# Side-chain substitutions in a minibinder against a bacterial DUF6950 protein

A surface that mixes hydrocarbon, positive charge and exposed backbone poses a chemical problem: a binder must cover the nonpolar groups without stranding the polar ones. The site considered here, on a bacterial DUF6950 domain-containing protein, was of this kind, spanning helices, strands and loops. All structures and outcomes described below came from computation, and no affinity was measured.

Target sequence: MKRLTTWTQQLTQFITGKKHQPFEWGVNDCCLFAADAVLAITGEDPAIQFRNRYSTRLGAARVLKNEGHDNIESAITAMLGEPVPRLSVRRGDVVLVDLNGDMTAGIMFGQVLAPGEQGIATVSPLDITTVWRVG

Starting 68-residue minibinder: MTYAEKFGEFIKKVVEEEGLPSEESLLYYNSFFDEDGNFYPMPDEDLEKGIKAFLEFLGLTEEFEKSL

Initially, binder helix 2 lay against target R86, L87, P125 and L126. The following loop passed target W7 and R91, and helix 3 met target K19, F109 and Q111. Each round altered the best design so far, the incumbent, and was compared with it. All substitutions were in the binder.

## Round 1. D46Y

D46Y was predicted to improve binding. Early in helix 3, the aspartate had touched only target F109. Tyrosine kept that contact and reached target I15, K19, L113, I120 and T122, while binder E23 also settled against target L87. A broad aromatic ring probably suited this largely nonpolar patch better than a short carboxylate, which is costly to strip of water. The variant became the incumbent.

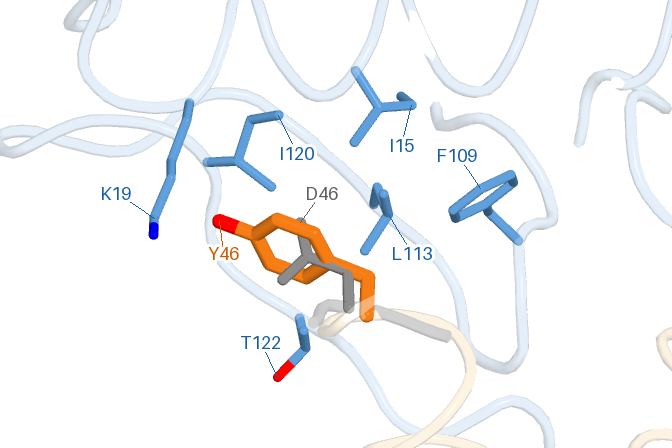
D46Y near target I15, K19, F109, L113, I120 and T122, with the old side chain gray, the new one orange and target residues blue. Here and below, any dashes link polar atoms that lie close in one sampled model; the text counts only contacts that most of the models share.

## Round 2. L26H

With L26H, predicted binding was essentially unchanged. The helix 2 leucine had rested on target L87, whereas histidine only grazed L87 and V89, and binder E23 lost its L87 contact. This edge of the interface apparently contributed little. The incumbent kept L26.

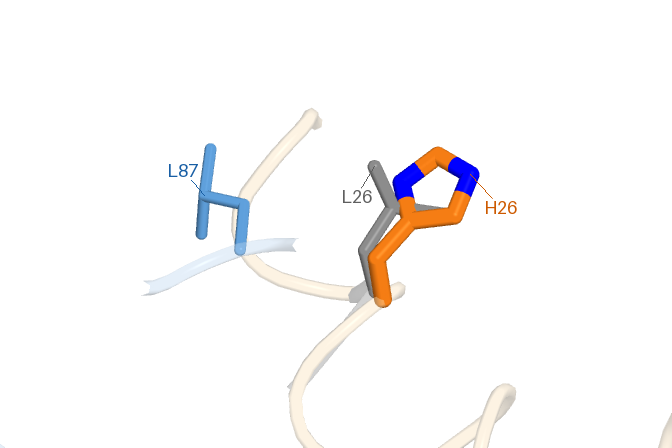
L26H beside target L87.

## Round 3. N30R

N30R was expected to enhance affinity. The helix 2 asparagine had hydrogen-bonded to the backbone of target L87. Arginine instead lay along target S88 and V89, and its own backbone formed a hydrogen bond with that of target R91. No salt bridge appeared, so the gain may have come from the long side chain's packing and the backbone pairing. R30 was carried forward.

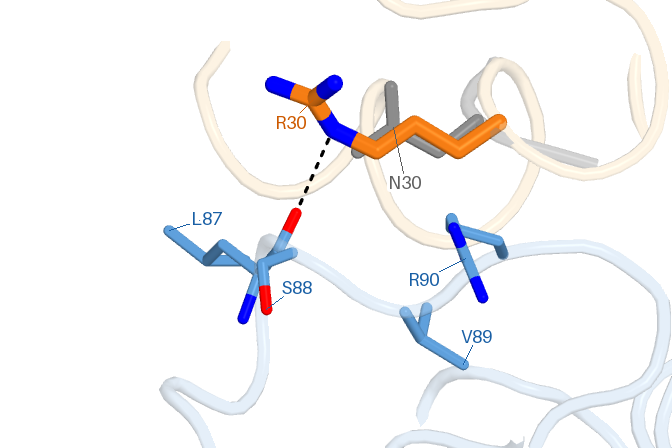
N30R with target L87, S88, V89 and R90.

## Round 4. L27Y+F32Q+D44F

L27Y+F32Q+D44F was predicted to weaken binding greatly, and the variant could not be placed reliably on the target. In the incumbent, binder L27 nestled among target R86, L87, P125 and L126, F32 covered target G110, and loop residue D44 touched target T12 and F109. Crowding at 27 or 44 and lost nonpolar cover at 32 were all plausible causes. The set was discarded.

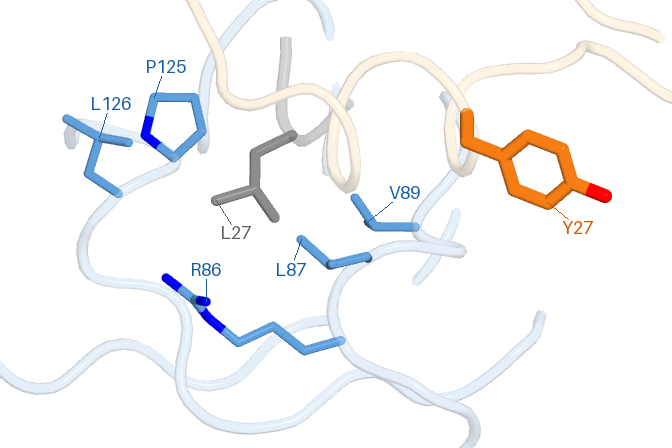
L27Y laid onto the earlier design's pose, with target R86, L87, V89, P125 and L126.

## Round 5. Y28F+D44N+L47I

The Y28F+D44N+L47I variant was predicted to bind more tightly. Each new residue kept its predecessor's target partners: P125 and L126 for F28, T12 and F109 for N44, and R91 and F109 for I47. Elsewhere, binder S31 gained target M108, while R30 lost target V89 and Y46 lost target K19. Removing a hydroxyl and a charge near nonpolar groups may have eased burial, but the contacts did not explain the gain. All three entered the incumbent.

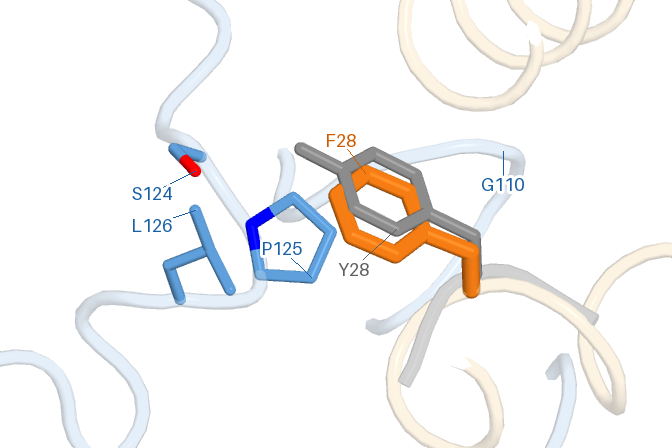
Y28F with target G110, S124, P125 and L126.

## Round 6. E23L+E45Q+F57W

Predicted binding was sharply reduced by E23L+E45Q+F57W, and no dependable binding arrangement emerged. Binder E23 had only brushed target L87, but E45, at the start of helix 3, had formed a salt bridge with target K19, and F57 had leaned on target L126. Neutral glutamine could not preserve the ion pair, and tryptophan may have been too bulky, though neither was isolated. The incumbent stood.

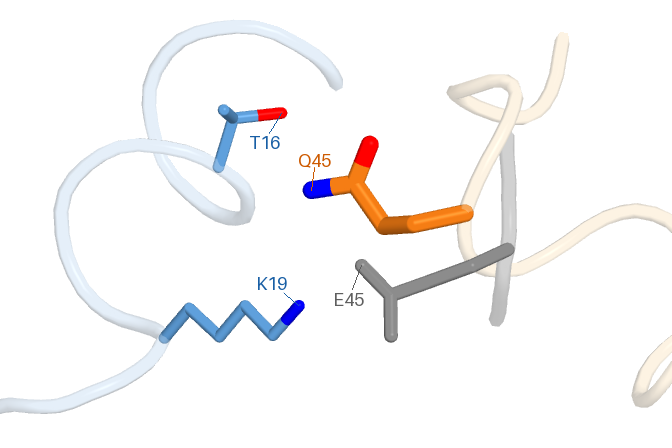
E45Q laid onto the earlier design's pose, with target T16 and K19.

## Round 7. F32W+N44D+E45P

F32W+N44D+E45P was predicted to be very harmful. W32 still covered target G110, but D44 kept target F109 without T12, and P45 touched target K19 without a salt bridge. Binder I47 also lost target R91 and F109. New contacts from R30 to the target L87 backbone and from Y46 to target K19 did not compensate. The start of helix 3 may have been unseated, and none of the substitutions was kept.

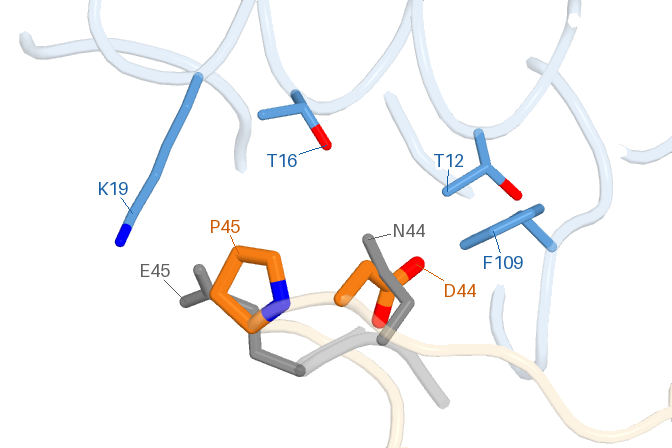
N44D and E45P with target T12, T16, K19 and F109.

## Round 8. M42D

M42D alone was expected to reduce affinity severely, and left the binder's placement uncertain. The loop methionine had made only glancing contact with target R91, so lost contacts hardly explained the result. Methionine may have supported the binder's own loop or core in a way that a short, charged side chain could not, even with an arginine nearby. M42 stayed.

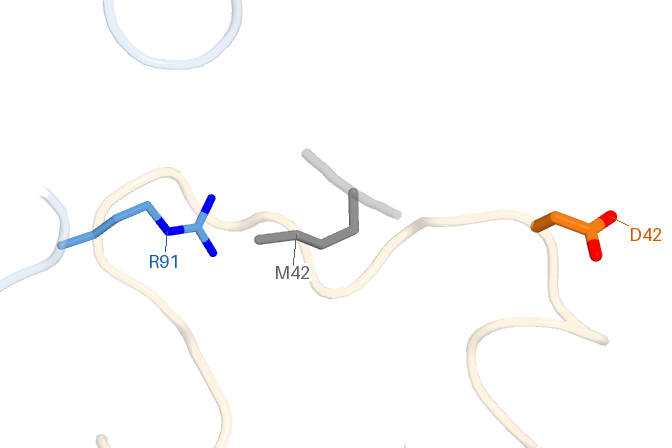
M42D laid onto the earlier design's pose, with target R91.

## Round 9. Y40P

Y40P was predicted to weaken binding substantially. The loop tyrosine had lain against target W7, T8 and R91, and proline retained T8 and R91 but no longer reached W7. Binder R30 meanwhile traded target R90 for V89. Losing the aromatic contact with tryptophan probably mattered, and proline may also have distorted the loop. The incumbent retained Y40.

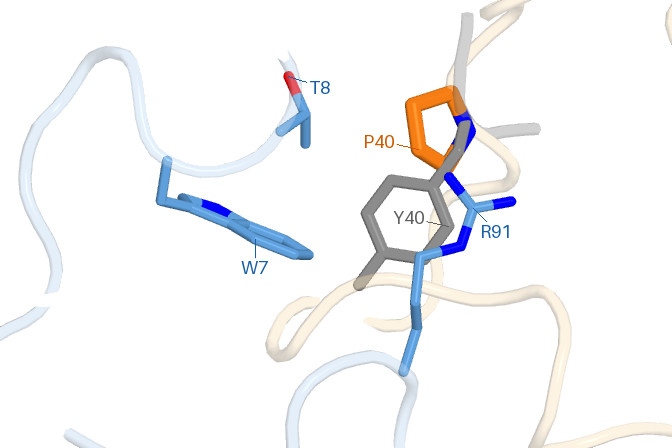
Y40P with target W7, T8 and R91.

## Round 10. L27Q+N44D+Y46L

The L27Q+N44D+Y46L variant was predicted to bind far more weakly, with no trustworthy model of the complex. It put a polar amide where leucine had met target L87, P125 and L126, restored a charge beside target F109, and replaced the ring spanning target I15, L113 and I120 with a smaller group. Any of these could have undermined nonpolar packing, and the variant was dropped.

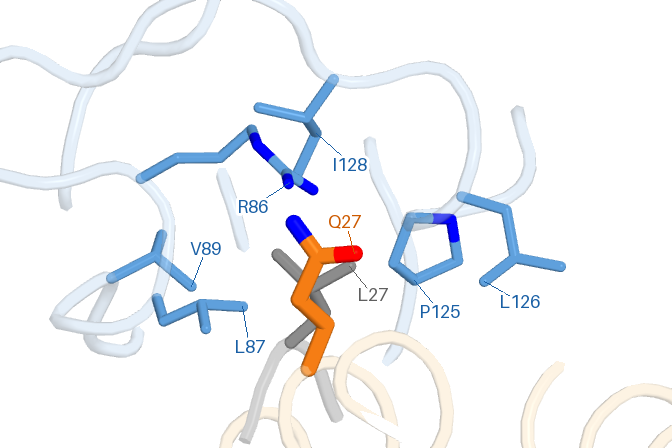
L27Q with target R86, L87, V89, P125, L126 and I128.

## Round 11. Y40F+A53L+F57L

For Y40F+A53L+F57L, predicted binding was greatly reduced. F40 preserved the contacts with target W7, T8 and R91 and had a backbone hydrogen bond to R91. In helix 3, L53 still touched target Q111, but L57 lost target L126. The salt bridge to target R86 also passed from binder E24 to E23. The shorter reach at 57 was a plausible cause, although added bulk at 53 or the missing hydroxyl at 40 could not be excluded. The incumbent was retained.

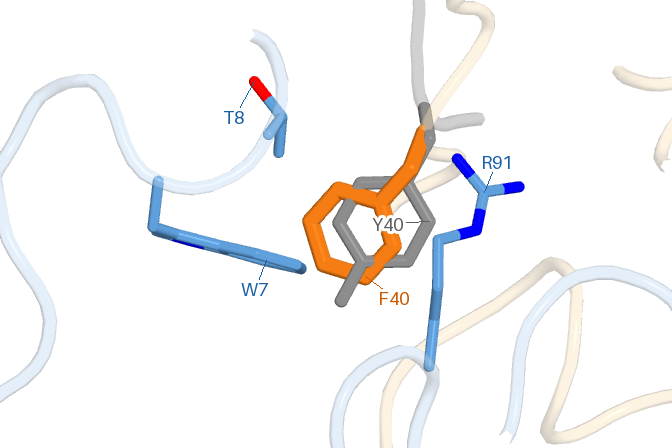
Y40F with target W7, T8 and R91.

## Round 12. E24A

E24A was predicted to be harmless. The helix 2 glutamate had formed a salt bridge with target R86, whereas alanine merely skimmed target L126. That ion pair seemed dispensable, perhaps because water competed well for both charges. With no gain either, the incumbent kept E24.

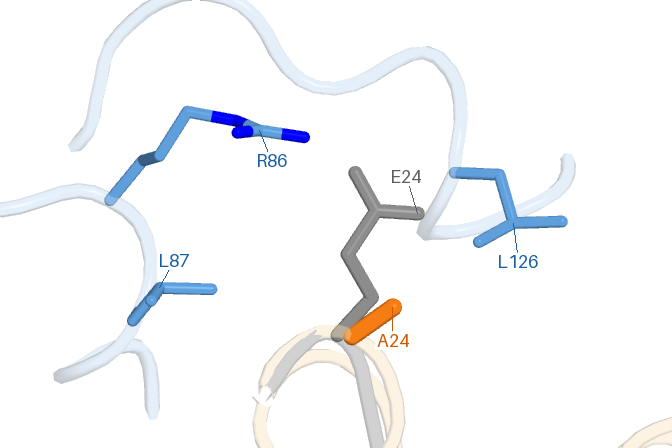
E24A with target R86, L87 and L126.

## Round 13. L26M+N44I+G50Y

L26M+N44I+G50Y was expected to reduce affinity markedly. In helix 3, glycine had scarcely met target G110 and Q111, and tyrosine now pressed on both, plus F109 and T122. However, I44 lost target T12 and F109, and M26 only grazed target L87. Binder R30 lost its backbone bond to target R91, and E45 its packing against target K19. The new ring may have wedged the partners apart, though its effect was not isolated. Nothing was carried forward.

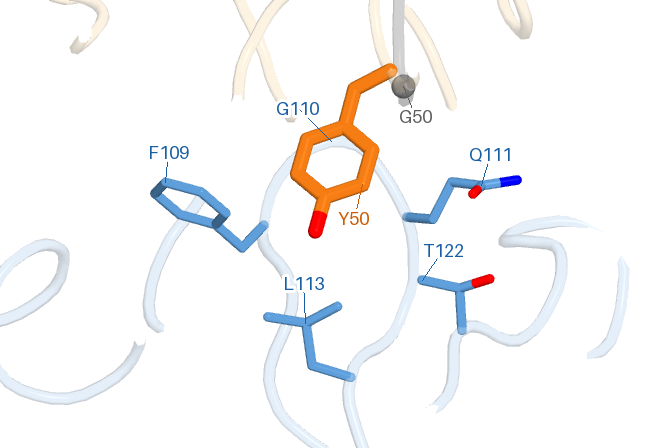
G50Y with target F109, G110, Q111, L113 and T122.

## Round 14. Y40V+Y46E+G50E

Y40V+Y46E+G50E was predicted to be highly harmful, and the complex could not be modelled with confidence. It removed the rings facing target W7 and the patch around target F109, and introduced carboxylates at that patch and beside target G110. Lost packing and buried charge were both likely penalties. The incumbent remained.

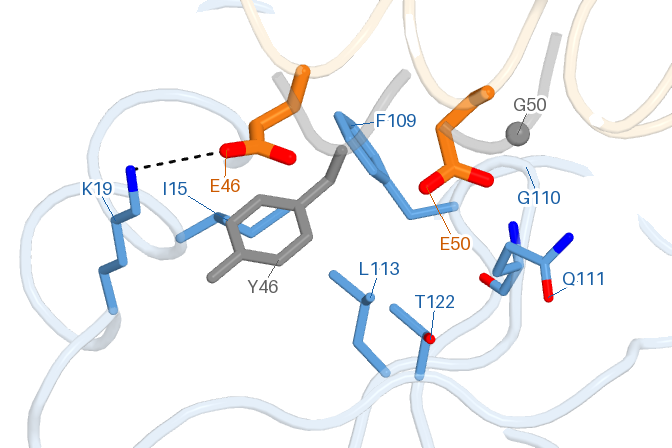
Y46E and G50E with target I15, K19, F109, G110, Q111, L113 and T122.

## Round 15. P43E+I47L+I51A

P43E+I47L+I51A was predicted to strengthen binding. Loop residue P43 had lacked a persistent target contact, and glutamate only brushed target T12. The restored L47 kept target R91 and F109, and position 51 stayed clear of the target. Nearby, binder N44 gained a hydrogen bond to target T16 and Y46 regained target K19, while S31 lost target M108. A subtle reseating of the loop and helix 3 may have been responsible. All three substitutions passed into the new incumbent.

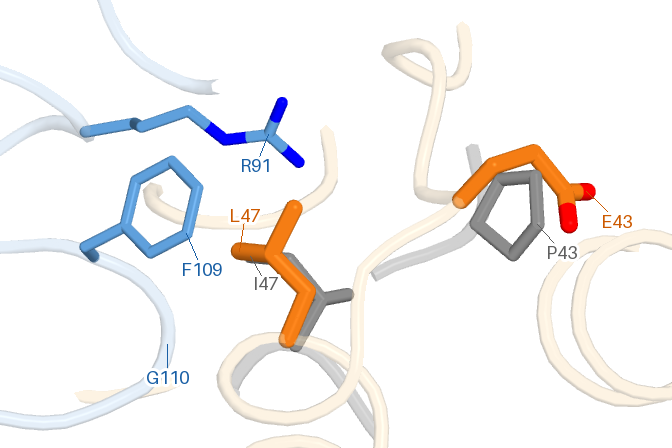
I47L and P43E with target R91, F109 and G110.

## Round 16. S31G+F32T+Y46I

Predicted binding was drastically reduced with S31G+F32T+Y46I, whose position on the target was unresolved. In helix 2, S31 had hydrogen-bonded to the target G110 backbone and, through its own backbone, to target R91. Glycine removed the hydroxyl and may have loosened the helix, while threonine and isoleucine replaced the rings over target G110 and F109. These effects could not be separated, and the set was rejected.

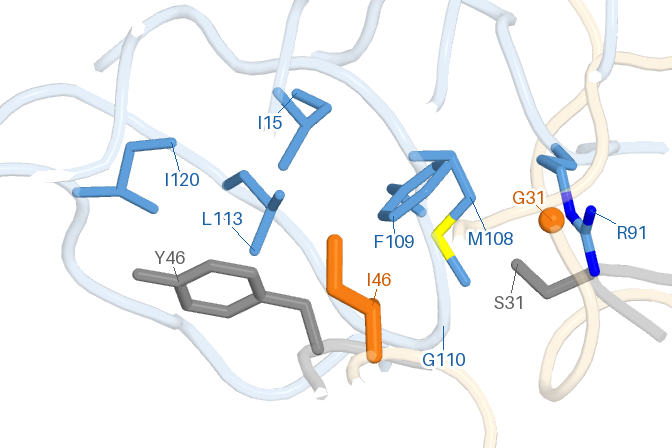
Y46I and S31G laid onto the earlier design's pose, with target I15, R91, M108, F109, G110, L113 and I120.

## Round 17. Y46V+G50N+A53T

The Y46V+G50N+A53T variant was predicted to bind much more weakly. Valine retained target I15, F109 and L113 but fell short of K19, I120 and T122. N50 added hydrogen bonds to target Q111 and the F109 backbone, and T53 still touched Q111. Binder E24 lost its salt bridge to target R86, and E45 its packing against target K19. The new polar bonds apparently could not offset the losses, so the incumbent stood.

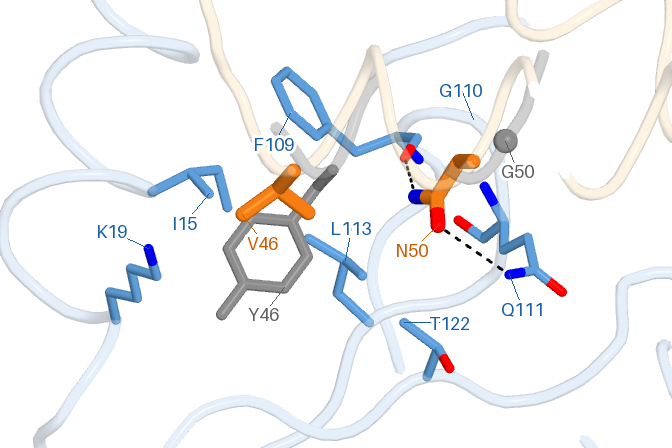
Y46V and G50N with target I15, K19, F109, G110, Q111, L113 and T122.

## Round 18. E24I+L27W+Y46R

E24I+L27W+Y46R was predicted to weaken binding severely and yielded no credible docked structure. Losing the salt bridge from E24 to target R86 had been tolerated in round 12. Likelier causes were tryptophan crowding the space between target L87 and P125, or arginine bringing positive charge to the nonpolar patch beside target K19. The variant was set aside.

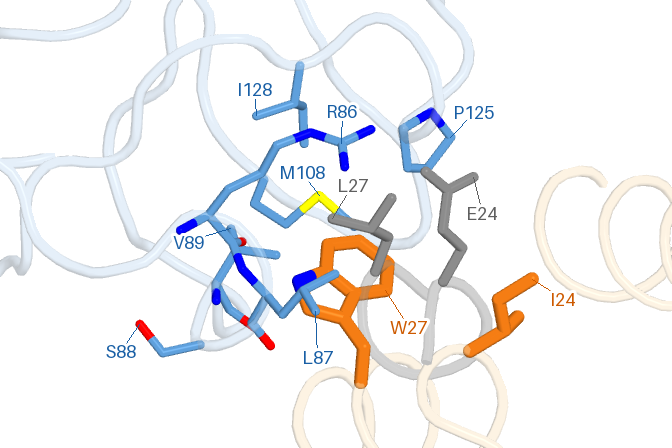
L27W and E24I laid onto the earlier design's pose, with target R86, L87, S88, V89, M108, P125 and I128.

## Round 19. E45R

E45R alone was expected to reduce affinity strongly. Glutamate had lain against target K19 and paired with its charge, whereas arginine held no lasting target contact. The binder shifted, with E24 and L27 losing target R86 and R30 losing target S88. Replacing attraction to K19 with repulsion probably dislodged it, consistent with the poor outcomes of the sets containing E45Q and E45P. E45 was retained.

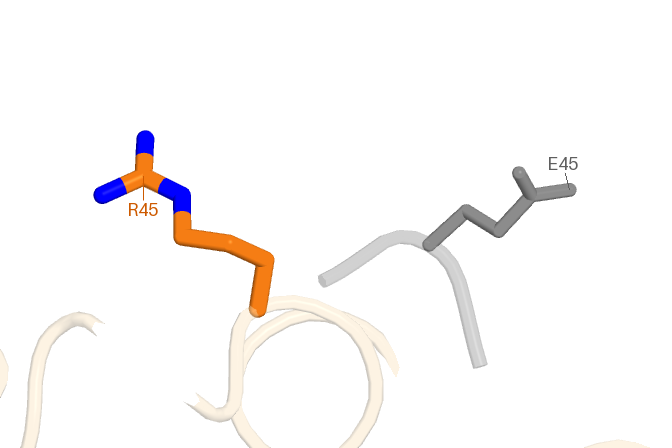
E45R with the old binder laid onto the new pose, where no target residue was close enough to be drawn.

## The final design and what the predictions favored

The round 15 incumbent was the best overall. It carried Y28F+N30R+P43E+D44N+D46Y+I51A, had a confidently modelled interface, and was predicted to bind far more tightly than the starting design.

Final sequence: MTYAEKFGEFIKKVVEEEGLPSEESLLFYRSFFDEDGNFYPMENEYLEKGAKAFLEFLGLTEEFEKSL

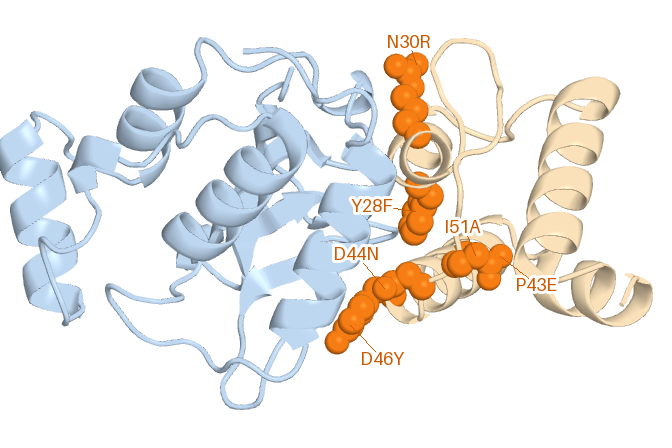
The final complex, with the target pale blue, the binder pale orange and side chains that differ from the start shown as orange spheres.

Single substitutions gave the clearest guidance. The predictions favored tyrosine at binder position 46, spread across target I15, F109, L113 and I120, and an acid at 45 opposite target K19. They also favored arginine at 30 along the target S88–R91 segment, an aromatic ring over proline at 40 against target W7, and methionine over aspartate at 42. Positions 24 and 26 tolerated the single changes tried.

Combined substitutions gave weaker evidence, pointing to leucine at 27 and phenylalanine at 28 and 57 around target L126, serine at 31 and phenylalanine at 32 against target G110, asparagine at 44, and leucine or isoleucine at 47 beside target F109. Every set that enlarged G50 or A53, or replaced L27 or Y46, fared much worse, even when new contacts formed. Overall, the predictions favored keeping those residues, and avoiding positive charge opposite target K19, an acid at 42 and proline at 40.